# Binding a Pseudomonas DUF3892 domain-containing protein

Target sequence: MYIQRIRVSKQTGNIVYVAAYEPGSDTFYWVHRGFIAQLINQGVPFNTRYKKGENWVTGARVEVYEGDFLRTVANGTERDNLESLPTEKV

Starting minibinder, the first template: SKILKLFKVFVNSLKNVKSIEEAFDLFSLLSKIAKKSAKNPSEKEILKYFNRTVHKALFYFSQYGDESDKELIKKVQEALEEFVEEIQ

Structure prediction before any mutation:
Amino acid sequence: MYIQRIRVSKQTGNIVYVAAYEPGSDTFYWVHRGFIAQLINQGVPFNTRYKKGENWVTGARVEVYEGDFLRTVANGTERDNLESLPTEKV
Amino acid sequence: SKILKLFKVFVNSLKNVKSIEEAFDLFSLLSKIAKKSAKNPSEKEILKYFNRTVHKALFYFSQYGDESDKELIKKVQEALEEFVEEIQ
């Protein structure tokens, strides 16, 4: 499963929603981060995915942090982090 | 079963849902994931029954036009929690 975009709270700065994509599909769903966290805990793998030129590149593995928050496995300042994805404030 | 665990994830996640449309989107994504996880005829039948039950609950409560989406989602969650208890 892939995450390609995020929505962050204007009030807290935390990720609230993510755009979740099924592999091999252009269909996506805006879903609450807590749903993704529970899916990861059930063994459903999620990675970021980002555009490099005209192509999509699989990014970092997403993991659950502090109960139901999401973070990427550390690769420093690389473009494949959750916070580097296209962001909308809500 | 794995399908039952995914159903429980859906029911629990309704606490964070703010609209009926969001509930349908959540259900749609979960159904795709669960379909790939159902490996045998028994799991596929459980998934079919689960999909029908969730769709019926969402559709039934979505027809209550005088209540807020939060109240309707709460009723959906309560109905589905009763269903989970019955099949355990």

Every structure and binding outcome here is predicted by computation, not measured.

## The binder's periphery

Binder Gln77, on helix 4, makes no lasting contact with the target. Does Q77Y leave binding better or worse?

Worse, by prediction. Tyr77 does not engage the target either, so the contacts don't explain the loss.

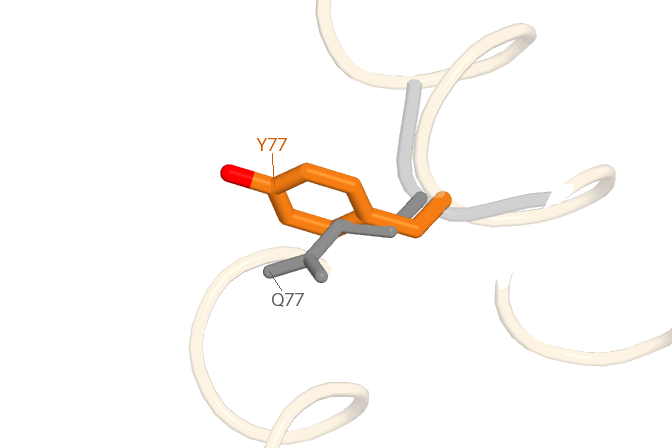
Q77Y, with the old side chain gray and the new one orange; target residues, otherwise blue, are too distant to appear. In every panel, a dashed line is a polar contact in that particular model; the text counts only contacts that most of the models share.

Binder Lys18, in a loop, grazes target Tyr17. Does K18M damage the interface?

Yes, predicted binding suffers. Met18 rests against target Phe35, but that contact may not repay the loss of a charged, water-friendly side chain.

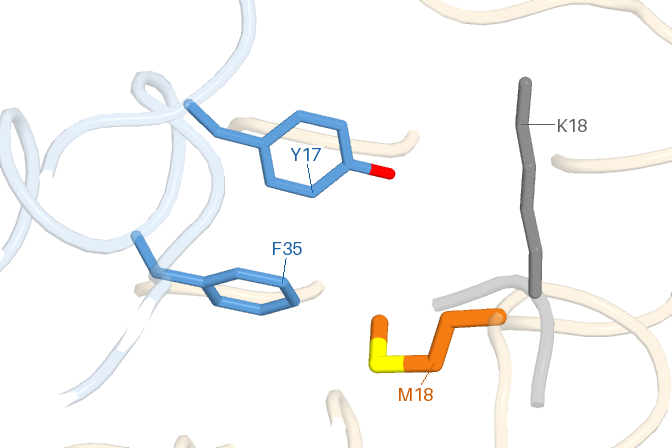
K18M with target Tyr17 and Phe35.

## Along helix 2

Binder Lys36 lies against target Glu22 and forms a salt bridge with it. Should K36P bind worse than the template?

Yes, it is expected to. Pro36 holds no steady contact, binder Lys32 loses its hydrogen bond to target Tyr29, and binder Asn16 leaves target His32. Proline lacks a backbone amide hydrogen and probably distorts the helix.

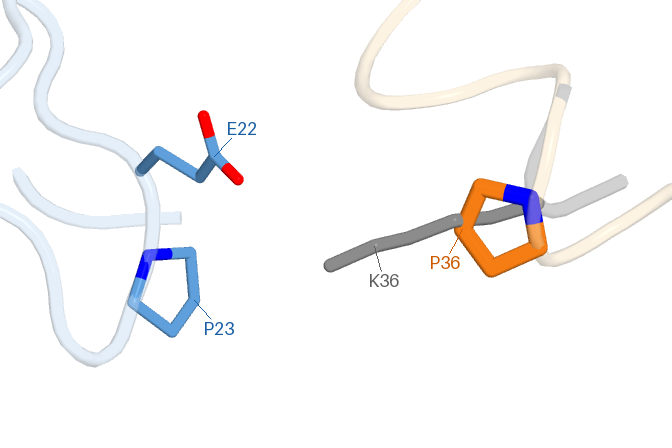
K36P with target Glu22 and Pro23.

Binder Leu26 nestles against target Val31 and Phe35. Does L26I keep, gain or lose binding?

It is predicted to lose binding. Ile26 touches the same partners, so the contacts alone give no reason.

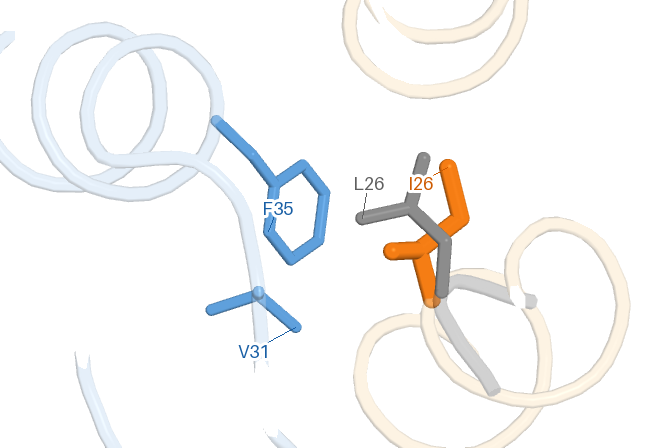
L26I with target Val31 and Phe35.

## The face formed by helices 1 and 2

Binder Lys5 meets target Gln42, and binder Ser13 touches target Phe35 and hydrogen-bonds to Gln38. Binder Asp25 and Lys32 engage target Tyr29, with Lys32 also reaching target Glu22. Do K5E, S13I, D25N and K32L together hurt binding?

Yes, predicted binding suffers badly, and the variant cannot be reliably placed on the target. Lost polar contacts may contribute, but no single mutation can be blamed.

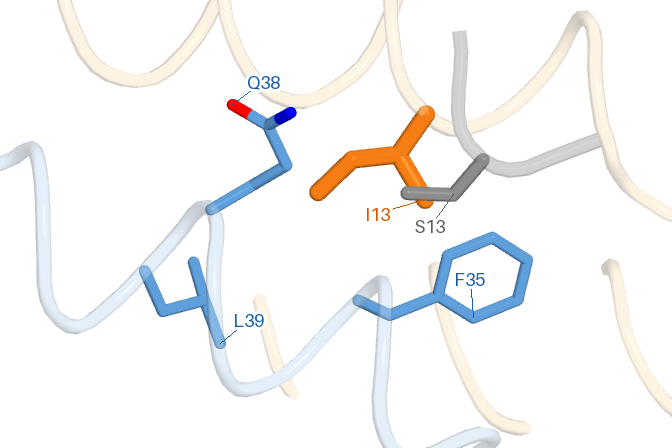
S13I with target Phe35, Gln38 and Leu39.

Binder Ser13, on helix 1, contacts target Phe35 and Gln38. Does S13W alone leave binding better or worse?

Better, by prediction, and this variant becomes the template. Trp13 spreads across target His32, Gly34 and Phe35, while binder Val9 gains target Gln42. The broad ring apparently outweighs several losses: the hydrogen bonds from binder positions 12 and 13 to target Gln38, binder Asn16's contact with target His32, and binder Leu29's with target Phe35.

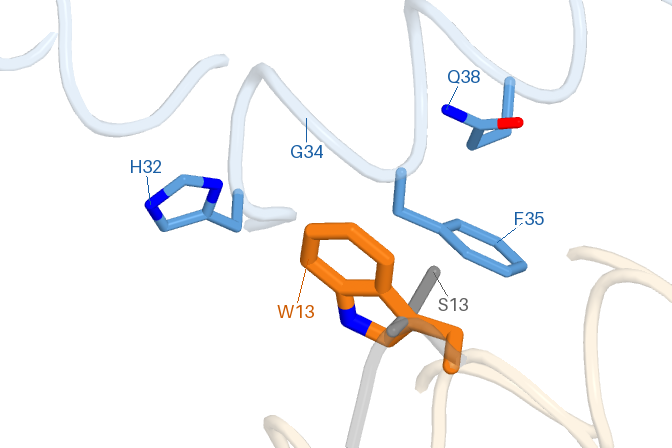
S13W with target His32, Gly34, Phe35 and Gln38.

Binder Lys2 brushes target Gln42 and Gly43, and binder Leu6 leans on that glutamine. Binder Leu29 covers target Ala20 and Tyr29, and binder Ile33 meets target Met1 and Val44. Do K2E, L6K, L29Y and I33T together damage the interface?

Yes, predicted binding falls sharply, with no dependable binding arrangement. Making three hydrophobic contact residues more polar is a plausible cause, though their effects cannot be separated.

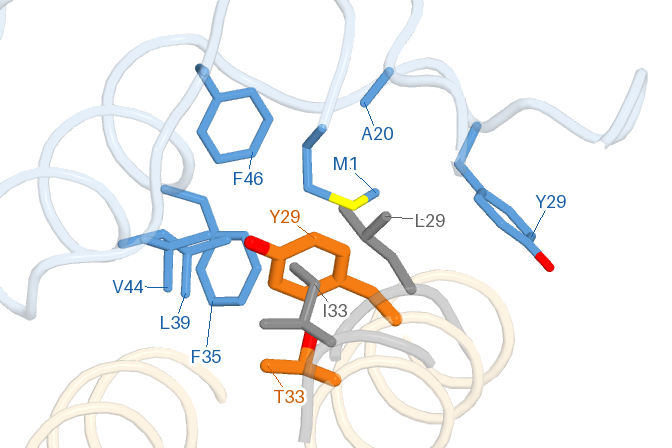
L29Y and I33T, overlaid on the template's pose, with target residues including Met1, Ala20, Tyr29 and Val44.

Binder Lys32, on helix 2, now touches target Tyr29 and forms a salt bridge with target Glu22. Should K32M bind worse than the template?

No, it is expected to bind about as well, and the template stays. Met32 contacts target Met1 and Glu22, and binder Leu29 gains target Val31. Added packing may offset the missing charge pair.

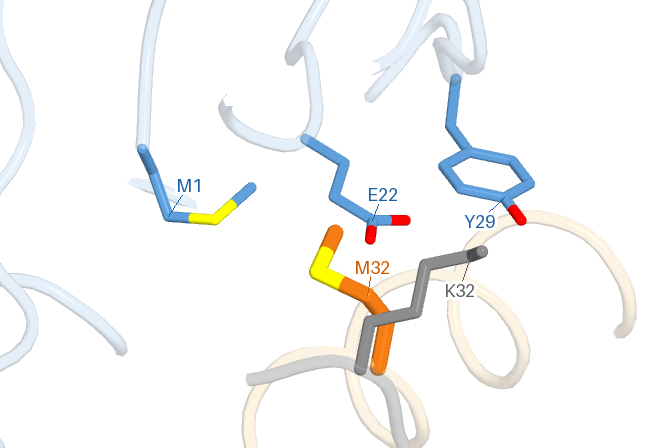
K32M with target Met1, Glu22 and Tyr29.

Binder Leu26 still sits against target Val31 and Phe35. Does L26T keep, gain or lose binding?

It is predicted to gain binding, and joins the template. Thr26 retains only Phe35, but binder Leu29 picks up target Val31, and binder Glu22 now lies against target Tyr17 and hydrogen-bonds to it. Binder Asp25 eases away from target Tyr29. Threonine and isoleucine both branch at the beta carbon, so threonine's smaller size or polarity is the likelier advantage, perhaps letting helix 2 settle differently.

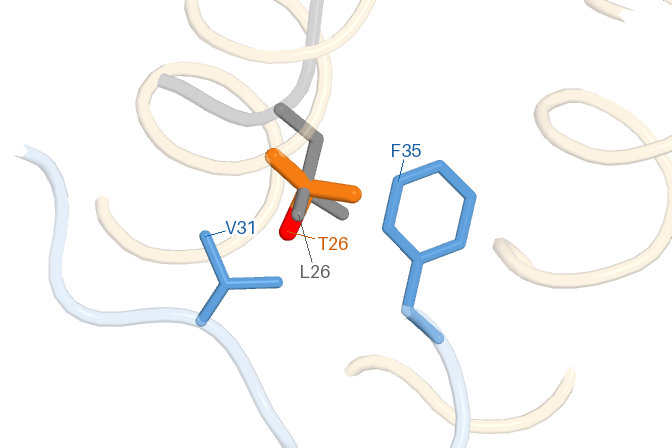
L26T with target Val31 and Phe35.

Binder Lys5 skims target Gln42, and binder Trp13 covers target His32, Gly34 and Phe35. Binder Ser28 meets target Tyr29, and binder Ile33 meets target Met1 and Val44. Do K5L, W13M, S28V and I33V together hurt binding?

Yes, severely in the prediction, which finds no trustworthy placement for the binder. Shrinking two hydrophobic contact residues may be responsible, but this variant isolates neither.

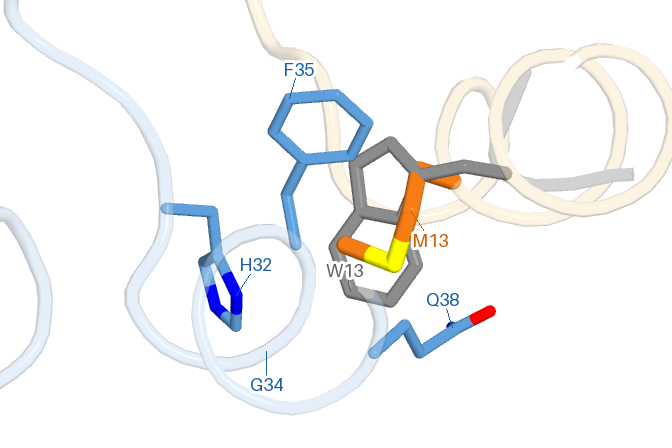
W13M with target His32, Gly34, Phe35 and Gln38.

Binder Lys5, on helix 1, makes only glancing contact with target Gln42. Does K5S leave binding better or worse?

Neither: predicted binding is about equal, and the template is unchanged. Ser5 touches Gln42 just as lightly, while binder Lys2 gains a hydrogen bond to that residue's backbone. Lysine at position 5 seems dispensable.

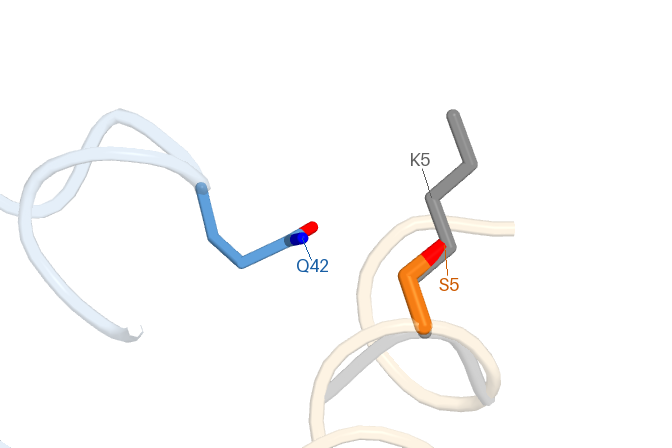
K5S with target Gln42.

## Toward the ends of helix 2

Binder Ile33 fits against target Met1 and Val44. Does I33M damage the interface?

Yes, predicted binding suffers greatly. Met33 keeps both partners, and binder Lys32 even gains a hydrogen bond to target Ser25, so the contacts don't account for the drop. Possibly this site prefers isoleucine's compact, branched shape to a flexible chain.

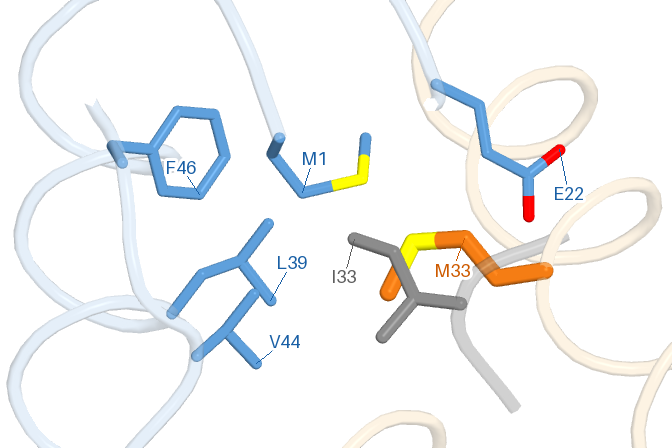
I33M with target Met1, Glu22, Leu39, Val44 and Phe46.

The binder's own Glu22 rests on target Tyr17 and hydrogen-bonds to it. Should E22G bind worse than the template?

Yes, it is expected to bind far worse. Gly22 makes no lasting contact, and binder Trp13 slips off target His32 and Gly34, although binder Asp25 regains target Tyr29. Glycine removes the side chain and probably loosens the helix too.

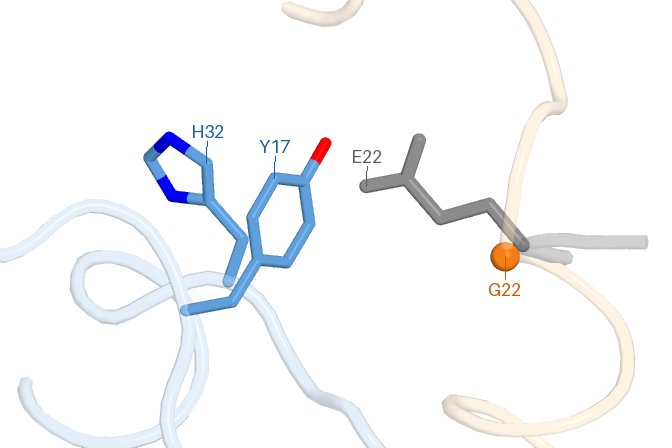
E22G with target Tyr17 and His32.

Binder Lys36 still forms its salt bridge with target Glu22. Does K36Q keep, gain or lose binding?

It is predicted to keep about the same binding, and is not carried forward. Gln36 hydrogen-bonds to target Glu22, apparently an adequate substitute. This suggests that proline's cost here was more than lost charge.

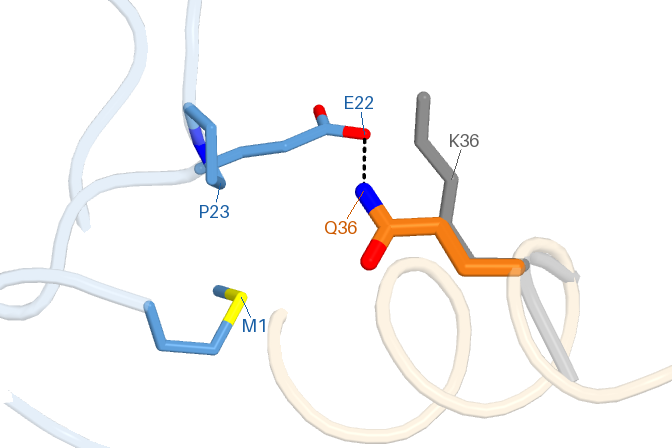
K36Q with target Met1, Glu22 and Pro23.

## Helix 1 and the surrounding scaffold

Binder Lys5 grazes target Gln42, and binder Asp25 lightly touches target Tyr29, Trp30 and Val31. Binder Gly65, in a loop, and Ile73, on helix 4, have no regular target partners. Do K5R, D25N, G65K and I73V together hurt binding?

No, they are predicted to help, and all four enter the template. Arg5 hydrogen-bonds to target Gln42, Asn25 keeps the same faint contacts, and Lys65 and Val73 remain unengaged. Binder Val9 loses target Phe35, and binder Glu22 loses its hydrogen bond to target Tyr17. The arginine's new bond or the added positive charge could help, but no mutation can take the credit alone.

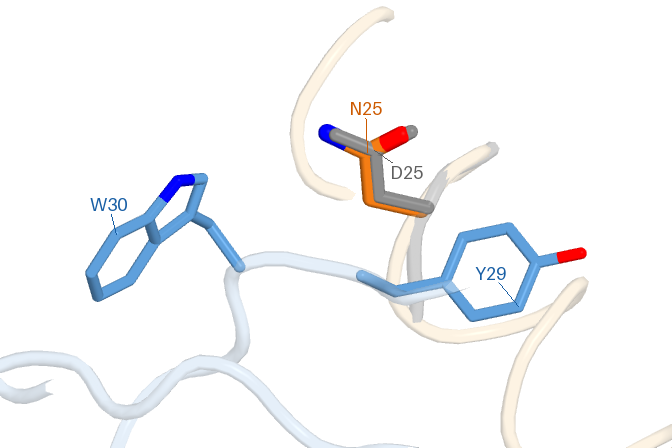
D25N with target Tyr29 and Trp30.

Binder Trp13 lies over target His32, Gly34 and Phe35. Does W13M alone leave binding better or worse?

Far worse, by prediction. Met13 reaches the same residues. Target Phe35 gains binder Val9 and Leu29 but loses binder Phe10, and binder Ile33 gains target Leu39. A thin, flexible chain probably cannot replace the flat surface of the indole ring.

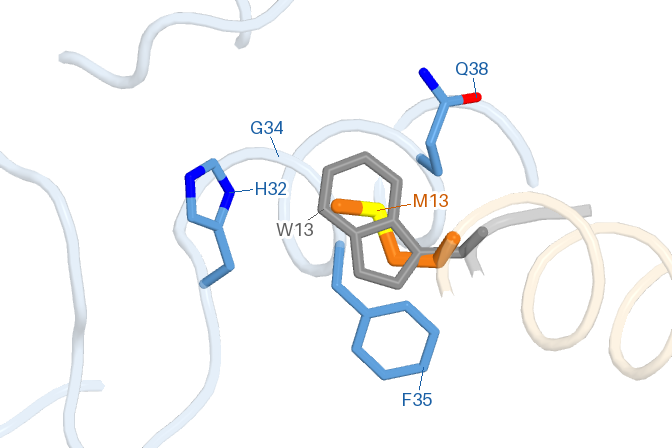
W13M beside target His32, Gly34, Phe35 and Gln38.

## The whole interface

The best design carries K5R, S13W, D25N, L26T, G65K and I73V. It is predicted to bind far better than the start, with a confidently modelled interface.

Its sequence: SKILRLFKVFVNWLKNVKSIEEAFNTFSLLSKIAKKSAKNPSEKEILKYFNRTVHKALFYFSQYKDESDKELVKKVQEALEEFVEEIQ

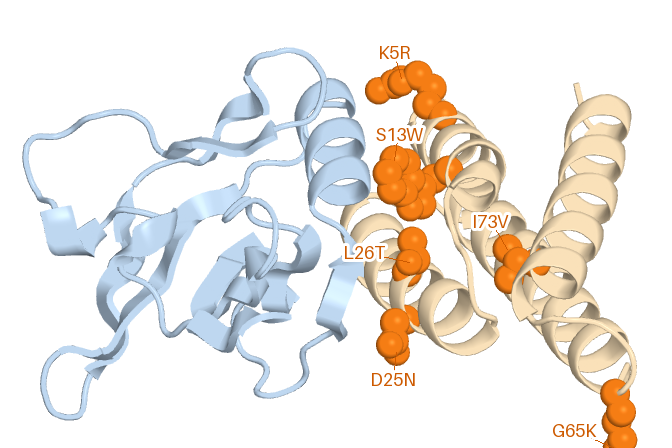
The final complex, with the target pale blue, the binder pale orange and the changed side chains as orange spheres.

The predictions favor a binder whose first two helices surround target Phe35, using Phe10, Trp13, Thr26 and Leu30. Position 13 does best with a broad aromatic ring, and position 26 with small threonine rather than leucine or isoleucine. On helix 2, they also favor keeping binder Glu22 against target Tyr17 and branched Ile33 against target Met1 and Val44. Binder Leu29 covers target Ala20, Tyr29 and Val31, while binder Arg5, Leu6 and Val9 gather around target Gln42, though their individual value is not established.

There is latitude at binder positions 5, 32 and 36, which accept serine, methionine and glutamine respectively. The predictions argue against proline at 36, glycine at 22, methionine at 13 or 33, and making several hydrophobic contact residues polar at once. They also counsel caution with seemingly safe mutations, since neither keeping the same contact partners nor staying outside the interface guarantees that predicted binding holds.